Side-chain replacements in a nanobody against a GIY-YIG domain-containing protein

The starting design is a nanobody that sits mainly against the C-terminal helix and loop of its target, a GIY-YIG domain-containing protein from Actinomycetes.

Starting design: EVQLVESGGGLVQPGGSLTLSCAASGFTVTSYNMAWYRQAPGKKRELVAGIYINDGTDYMDSVKGRFTISRDNAKNSVYLQMNSLRAEDTAVYYCAAYDIFKTGRTYWGQGTLVTVSS

Target: MSGFLIEYNRKTGRSKIREFKGSGGPRLALVQRLKLEKGRHDSNIEYVSLNSDSLETIKKTHSRYFMVMAEAPTA

Co-folded model of the target and the binder:
Amino acid sequence: MSGFLIEYNRKTGRSKIREFKGSGGPRLALVQRLKLEKGRHDSNIEYVSLNSDSLETIKKTHSRYFMVMAEAPTA
Amino acid sequence: EVQLVESGGGLVQPGGSLTLSCAASGFTVTSYNMAWYRQAPGKKRELVAGIYINDGTDYMDSVKGRFTISRDNAKNSVYLQMNSLRAEDTAVYYCAAYDIFKTGRTYWGQGTLVTVSS
Repeated sequence: MSGFLIEYNRKTGRSKIREFKGSGGPRLALVQRLKLEKGRHDSNIEYVSLNSDSLETIKKTHSRYFMVMAEAPTA
Repeated sequence: EVQLVESGGGLVQPGGSLTLSCAASGFTVTSYNMAWYRQAPGKKRELVAGIYINDGTDYMDSVKGRFTISRDNAKNSVYLQMNSLRAEDTAVYYCAAYDIFKTGRTYWGQGTLVTVSS
């Protein structure tokens, strides 16, 4: 079980995705989401935190966030 | 090879209608997230409508109720039905396809110009 944080731009359809691995990962994703929302300046940016076993599951259940290629952090 | 070819653009009066077509080759349109984008002169390209692999759709707020995105699997094509056209809809319209599971790449067509003018 990992936490995933998606930053989605509703105007461009672009997203950035970060995975938080480990048993504390879901909480870390939520905390980071709340921090980013507090500092948000652009109303077109949407933040979503999700709990999932894999990115592949998120691609199927939340496909709207995968419209334009986003650069993911290199692990 | 993936190719997207847009057609159906032209000059239309305010309140008029147009249907844009996007003919796809090199993939099946139901296997990719498909979208229409537009770019007006001096502005950044923006998402107009999307149709996803789960058949869900989204529209930008200013086109809701006026535009409809759809797919035709037999013709391997995606359409944008544009009704009640306004001057602010004037733009080059682009078809986009996103390979969500394999390459993770976005493919773009060449664009088709829509001009809404009296």

Residues are numbered sequentially along each chain, not by an antibody scheme. In the binder's CDR1, Asn33 hydrogen-bonds to the backbone of target Ser63 and Phe66. In CDR2, Asp58 forms a salt bridge with target Arg64. CDR3 reaches from target Lys59 to Met69, while framework Tyr37 and Leu47 bond to the backbone of target Thr12 and Lys11, respectively. All structures and binding changes here are computed, not measured, and reflect how a structure prediction model rates each interface. Each mutant is built on and compared with the baseline, the best design so far.

1. What does p.Tyr52Phe do in CDR2? Result: Predicted binding is reduced. Tyr52 rests against target Arg64 and Met67, and phenylalanine removes only its hydroxyl. The mutant cannot be placed reliably, so the contacts leave the loss unexplained.

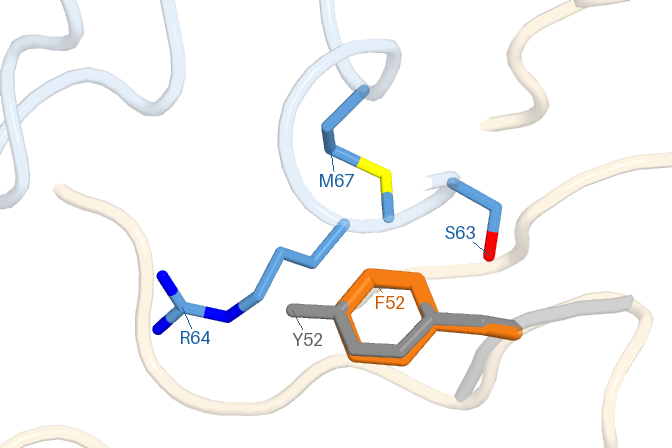
p.Tyr52Phe overlaid on the baseline pose, with the old side chain gray, the new one orange, and target Ser63, Arg64 and Met67 blue. Only one of the repeated predictions is pictured each time, with dashes for its possible hydrogen bonds; some don't hold up in repeat predictions, and the text doesn't count them.

2. How does p.Thr106His fare in CDR3? Result: It underperforms badly in silico. Thr106 hydrogen-bonds to the backbone of target Met69. A larger, polar ring may fit poorly there, though the mutant's position is uncertain.

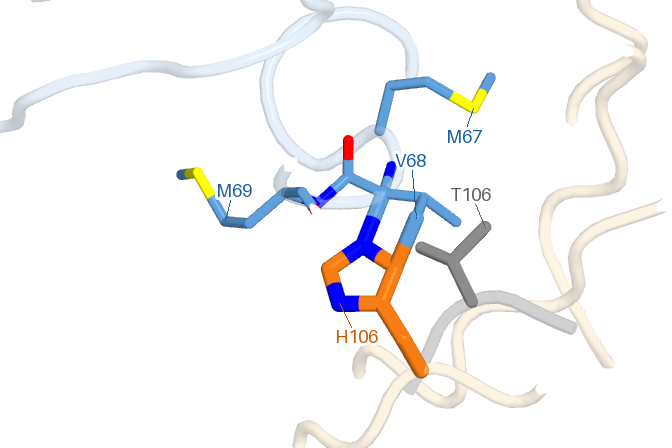
p.Thr106His beside target Met67, Val68 and Met69.

3. What follows from pairing p.Asn33Leu with p.Thr106Ile? Result: The pair is predicted to impair binding severely. Both original side chains hydrogen-bond to the target backbone, which neither hydrocarbon replacement can do. That is a plausible cause, but no dependable pose emerges and the two effects cannot be separated.

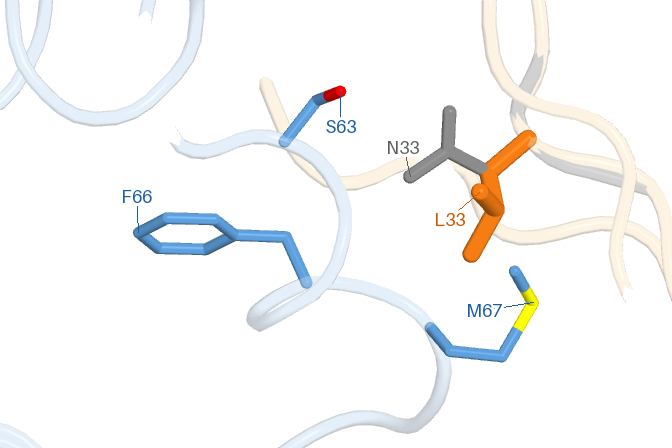
p.Asn33Leu on the baseline pose, near target Ser63, Phe66 and Met67.

4. What about p.Asn33Gln with p.Thr106Trp? Result: Predicted binding is greatly reduced. Glutamine keeps the amide but adds a carbon, perhaps overshooting the backbone of target Ser63 and Phe66, while tryptophan adds bulk where threonine meets target Met69. The modelled complex is too uncertain to confirm either problem.

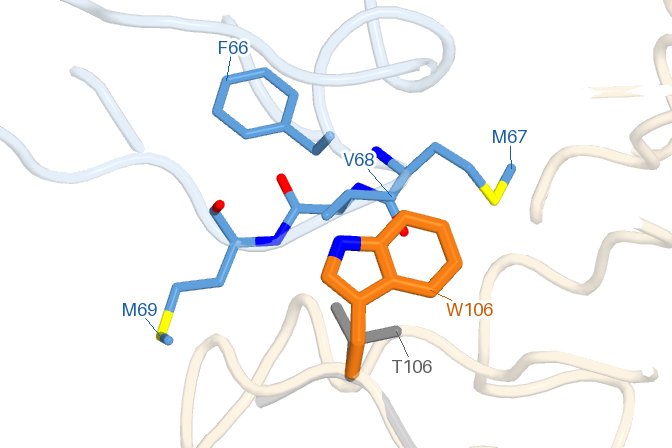
p.Thr106Trp on the baseline pose, alongside target Phe66 through Met69.

5. How does CDR2 respond to p.Gly50His? Result: The replacement is expected to reduce affinity sharply. Gly50 only grazes target Met67, and the mutant finds no convincing placement. There may be too little room for a ring here.

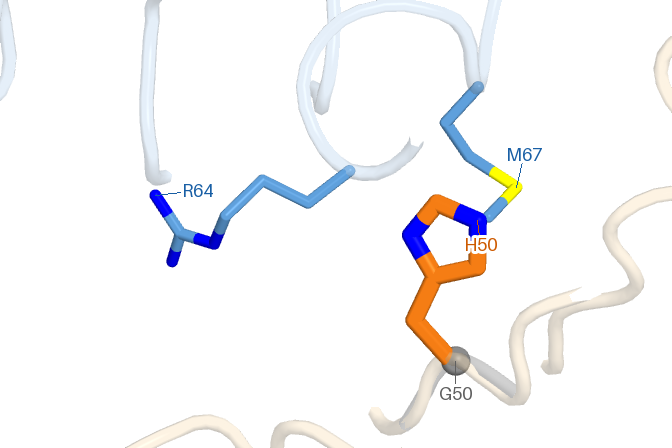
p.Gly50His on the baseline pose, near target Arg64 and Met67.

6. What happens with p.Tyr98Val and p.Phe101Met in CDR3? Result: This mutant far outperforms the baseline in silico, and both replacements carry forward. Tyr98 lies along target Phe66 through Met69, whereas Val98 meets only Met67. Met101 keeps phenylalanine's contacts with target Lys59 and Lys60 and adds Glu56. Binder Tyr52 and Asn54 also gain contact with target Ser63. Trading two rigid rings for a compact side chain and a flexible one may let the binder settle better, though neither replacement can be credited alone.

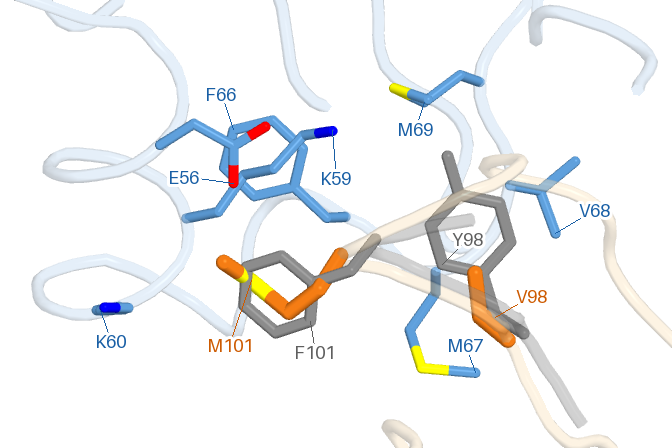
p.Phe101Met and p.Tyr98Val with target Glu56, Lys59, Lys60 and Phe66 through Met69.

7. What is the effect of p.Asn33Ser plus p.Thr106Asp? Result: Predicted binding is much reduced. In this baseline, Thr106 bonds to the backbone of target Met67. Aspartate would put a charge beside that nonpolar residue, and serine may be too short to reproduce the bonds of Asn33. Without a reliable pose, both ideas remain conjecture.

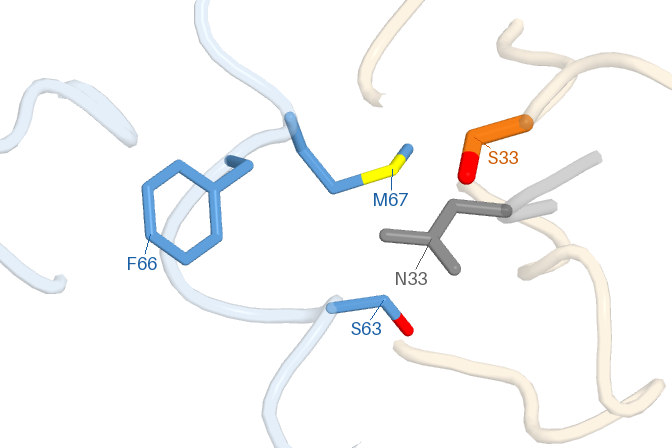
p.Asn33Ser beside target Ser63, Phe66 and Met67.

8. How does p.Thr106Leu do alone? Result: It is predicted to improve binding and joins the baseline. Leucine gives up threonine's hydrogen bond and merely brushes target Met67 and Val68, while binder Asn54 gains a bond to the backbone of target Thr61. The bond at position 106 thus appears dispensable here, and an aliphatic side chain may suit these nonpolar neighbors.

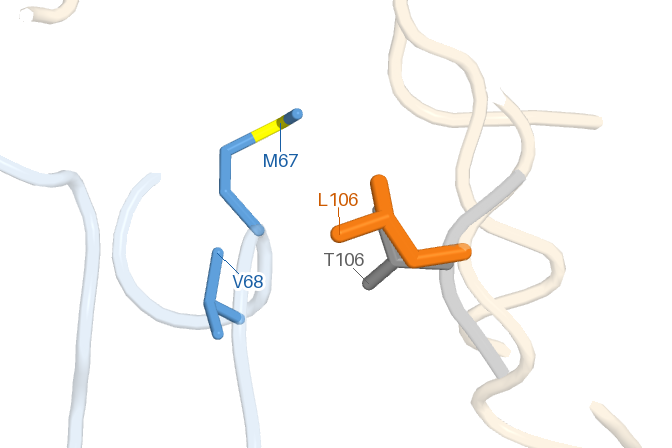
p.Thr106Leu next to target Met67 and Val68.

9. What comes of p.Asn54Gly with p.Val98Tyr? Result: The mutant underperforms by a wide margin in silico. Glycine removes the side chain from a residue that engages target Thr61 and Ser63, and tyrosine restores bulk beside target Met67. Either could matter, and the mutant's placement is unresolved.

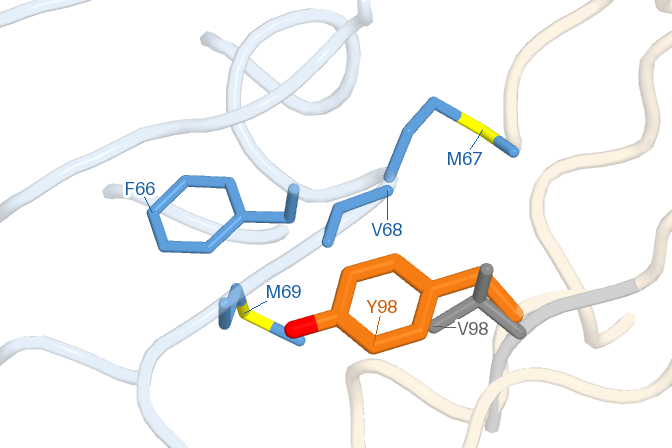
p.Val98Tyr on the baseline pose, alongside target Phe66 through Met69.

10. How does p.Tyr52Phe combine with p.Gly104Asn? Result: The pair is expected to enhance affinity and enters the baseline. Like tyrosine, Phe52 contacts target Ser63, Arg64 and Met67. Where Gly104 scarcely reaches target Met69, Asn104 rests against it and hydrogen-bonds to target Lys59, although binder Ile100 loses its packing on that lysine. The new bond is a tempting explanation, since p.Tyr52Phe alone underperforms in mutant 1, but the baseline has changed and Asn104 is not tested alone.

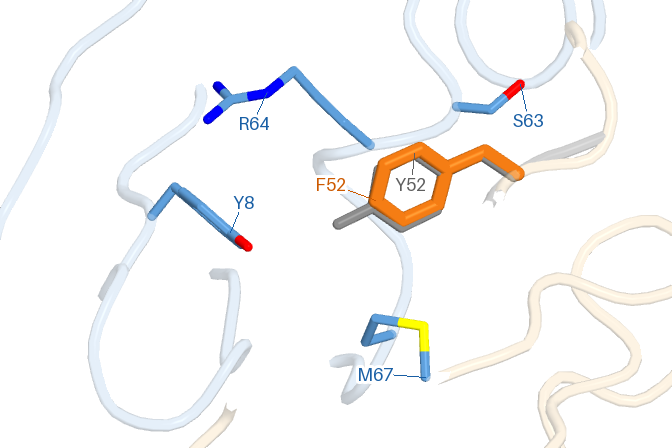
p.Tyr52Phe among target Tyr8, Ser63, Arg64 and Met67.

11. What does p.Asn33Phe do in CDR1? Result: It is predicted to impair binding greatly. No trustworthy pose is available, but a phenyl ring cannot supply asparagine's bonds to target Ser63 and Phe66, and it may crowd the site.

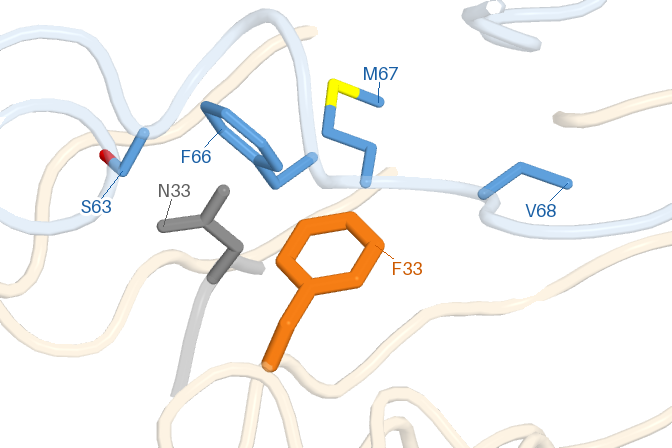
p.Asn33Phe near target Ser63, Phe66, Met67 and Val68.

12. How does p.Asp58Pro fare in CDR2? Result: Predicted binding is sharply reduced. Proline still touches target Arg64 but cannot form the salt bridge. Binder Asn33 also loses its bond to target Phe66 and its contact with Met67. New contacts, including a bond from binder Asn54 to target Lys60, apparently do not compensate for the lost charge pair and altered fit.

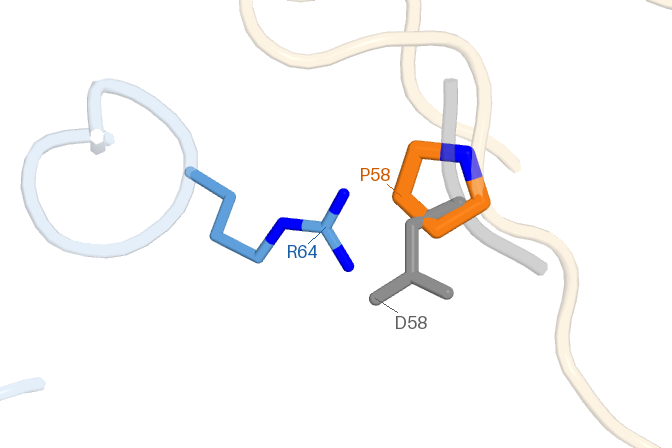
p.Asp58Pro beside target Arg64.

13. What if CDR3 takes p.Val98Pro and p.Ile100Tyr? Result: Together they are expected to reduce affinity substantially. Val98 contacts target Met67, while Ile100 leans on target Phe66 and shares a backbone hydrogen bond with Lys59. Proline may distort the loop and tyrosine may overfill its space, but the mutant has no well-defined pose.

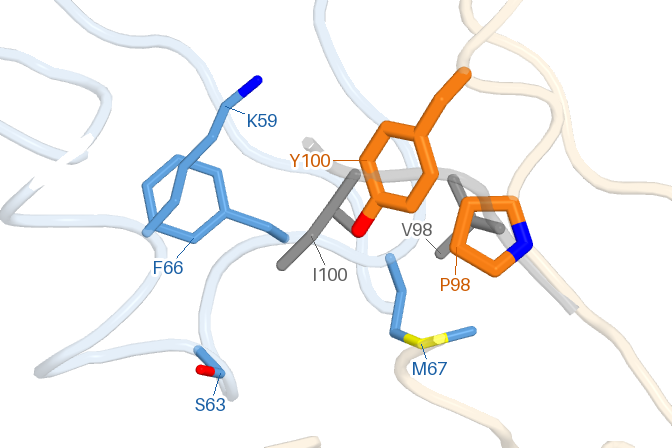
p.Val98Pro and p.Ile100Tyr on the baseline pose, with target Lys59, Ser63, Phe66 and Met67.

14. Where does p.Phe52Tyr with p.Leu106Gln rank? Result: It underperforms the baseline in silico. Tyr52 keeps contact with target Ser63 and Arg64 but loses Met67, and the faint contacts of position 106 shift from target Met67 and Val68 to Val68 and Met69. Both replacements add polarity, so poorer nonpolar cover of target Met67 may be responsible.

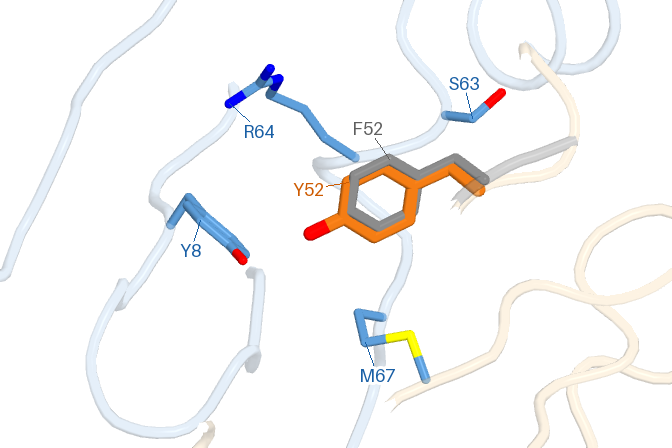
p.Phe52Tyr among target Tyr8, Ser63, Arg64 and Met67.

15. What happens with p.Asn33Val and p.Asn104Met? Result: Predicted binding is greatly reduced. Val33 touches target Ser63 and Met67 but loses the bonds to the backbone of Ser63 and Phe66. Met104 contacts target Phe66 and Met69 but drops the bond to Lys59. Across this pair, nonpolar contact seems a poor substitute for hydrogen bonding.

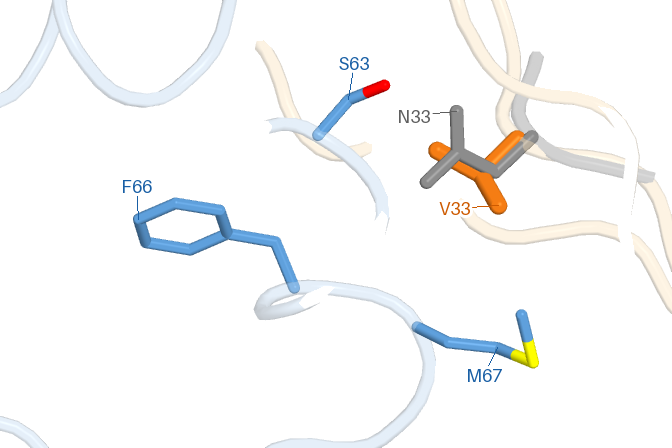
p.Asn33Val beside target Ser63, Phe66 and Met67.

16. What is the effect of p.Asn54Asp? Result: It is predicted to impair binding severely. Asn54 sits against target Ser63. Aspartate is nearly the same size, which suggests that its charge or the missing amide donor is responsible, though the mutant cannot be positioned with confidence.

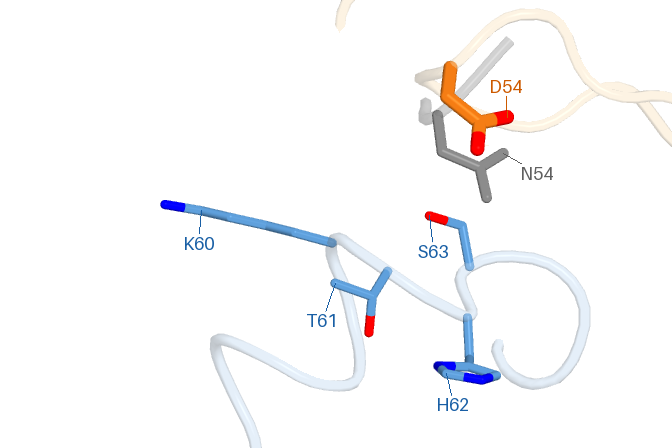
p.Asn54Asp on the baseline pose, near target Lys60 through Ser63.

17. How does p.Phe52Tyr fare alongside p.Ile53Asp? Result: The mutant underperforms heavily in silico. Tyr52 retains phenylalanine's contacts. Ile53 only skims target Lys59 and Ser63, whereas Asp53 hydrogen-bonds to that serine, and binder Asn54 loses contact with it. The new bond may not repay the cost of drawing a charge out of water, although a contribution from Tyr52 cannot be excluded.

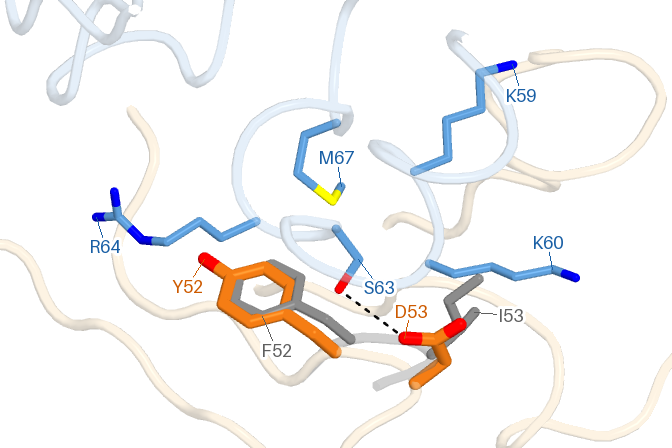
p.Phe52Tyr and p.Ile53Asp with target Lys59, Lys60, Ser63, Arg64 and Met67.

The best design overall is mutant 10, which carries p.Tyr52Phe, p.Tyr98Val, p.Phe101Met, p.Gly104Asn and p.Thr106Leu. It far outperforms the starting design in silico, and its interface is predicted with confidence.

Final design: EVQLVESGGGLVQPGGSLTLSCAASGFTVTSYNMAWYRQAPGKKRELVAGIFINDGTDYMDSVKGRFTISRDNAKNSVYLQMNSLRAEDTAVYYCAAVDIMKTNRLYWGQGTLVTVSS

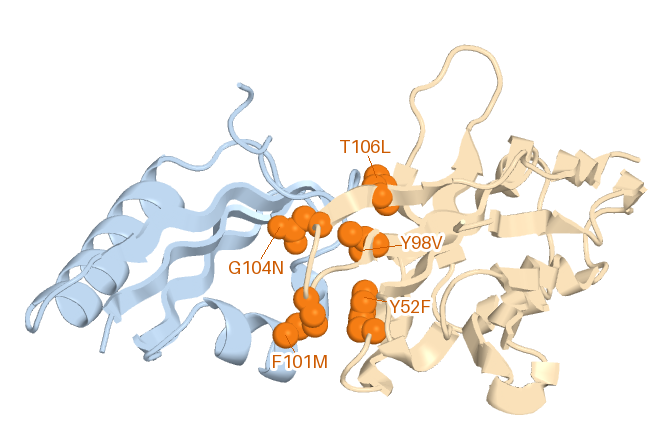
The final complex, with the target pale blue, the binder pale orange, and side chains that differ from the start as orange spheres.

For this target, the predictions favor a binder that surrounds target Met67 with nonpolar groups and anchors itself with well-placed polar ones. Binder Ala35, Phe52 and Val98 supply that cover, with Leu106 at its edge and Gly50 leaving room. Binder Ile100 meets target Phe66, and the flexible Met101 lies along the target helix. The polar anchors are Asn33 at the backbone of target Ser63 and Phe66, acidic Asp58 at target Arg64, and Asn104 at target Lys59. Framework Tyr37 and Leu47 add bonds to the target backbone, though no mutant tests them.

The predictions disfavor histidine at binder position 50 or 106, aspartate at 54 and proline at 58. Every mutant that replaces Asn33 also ranks far lower, although only phenylalanine is tried alone, so the safest choice there is to keep the short amide.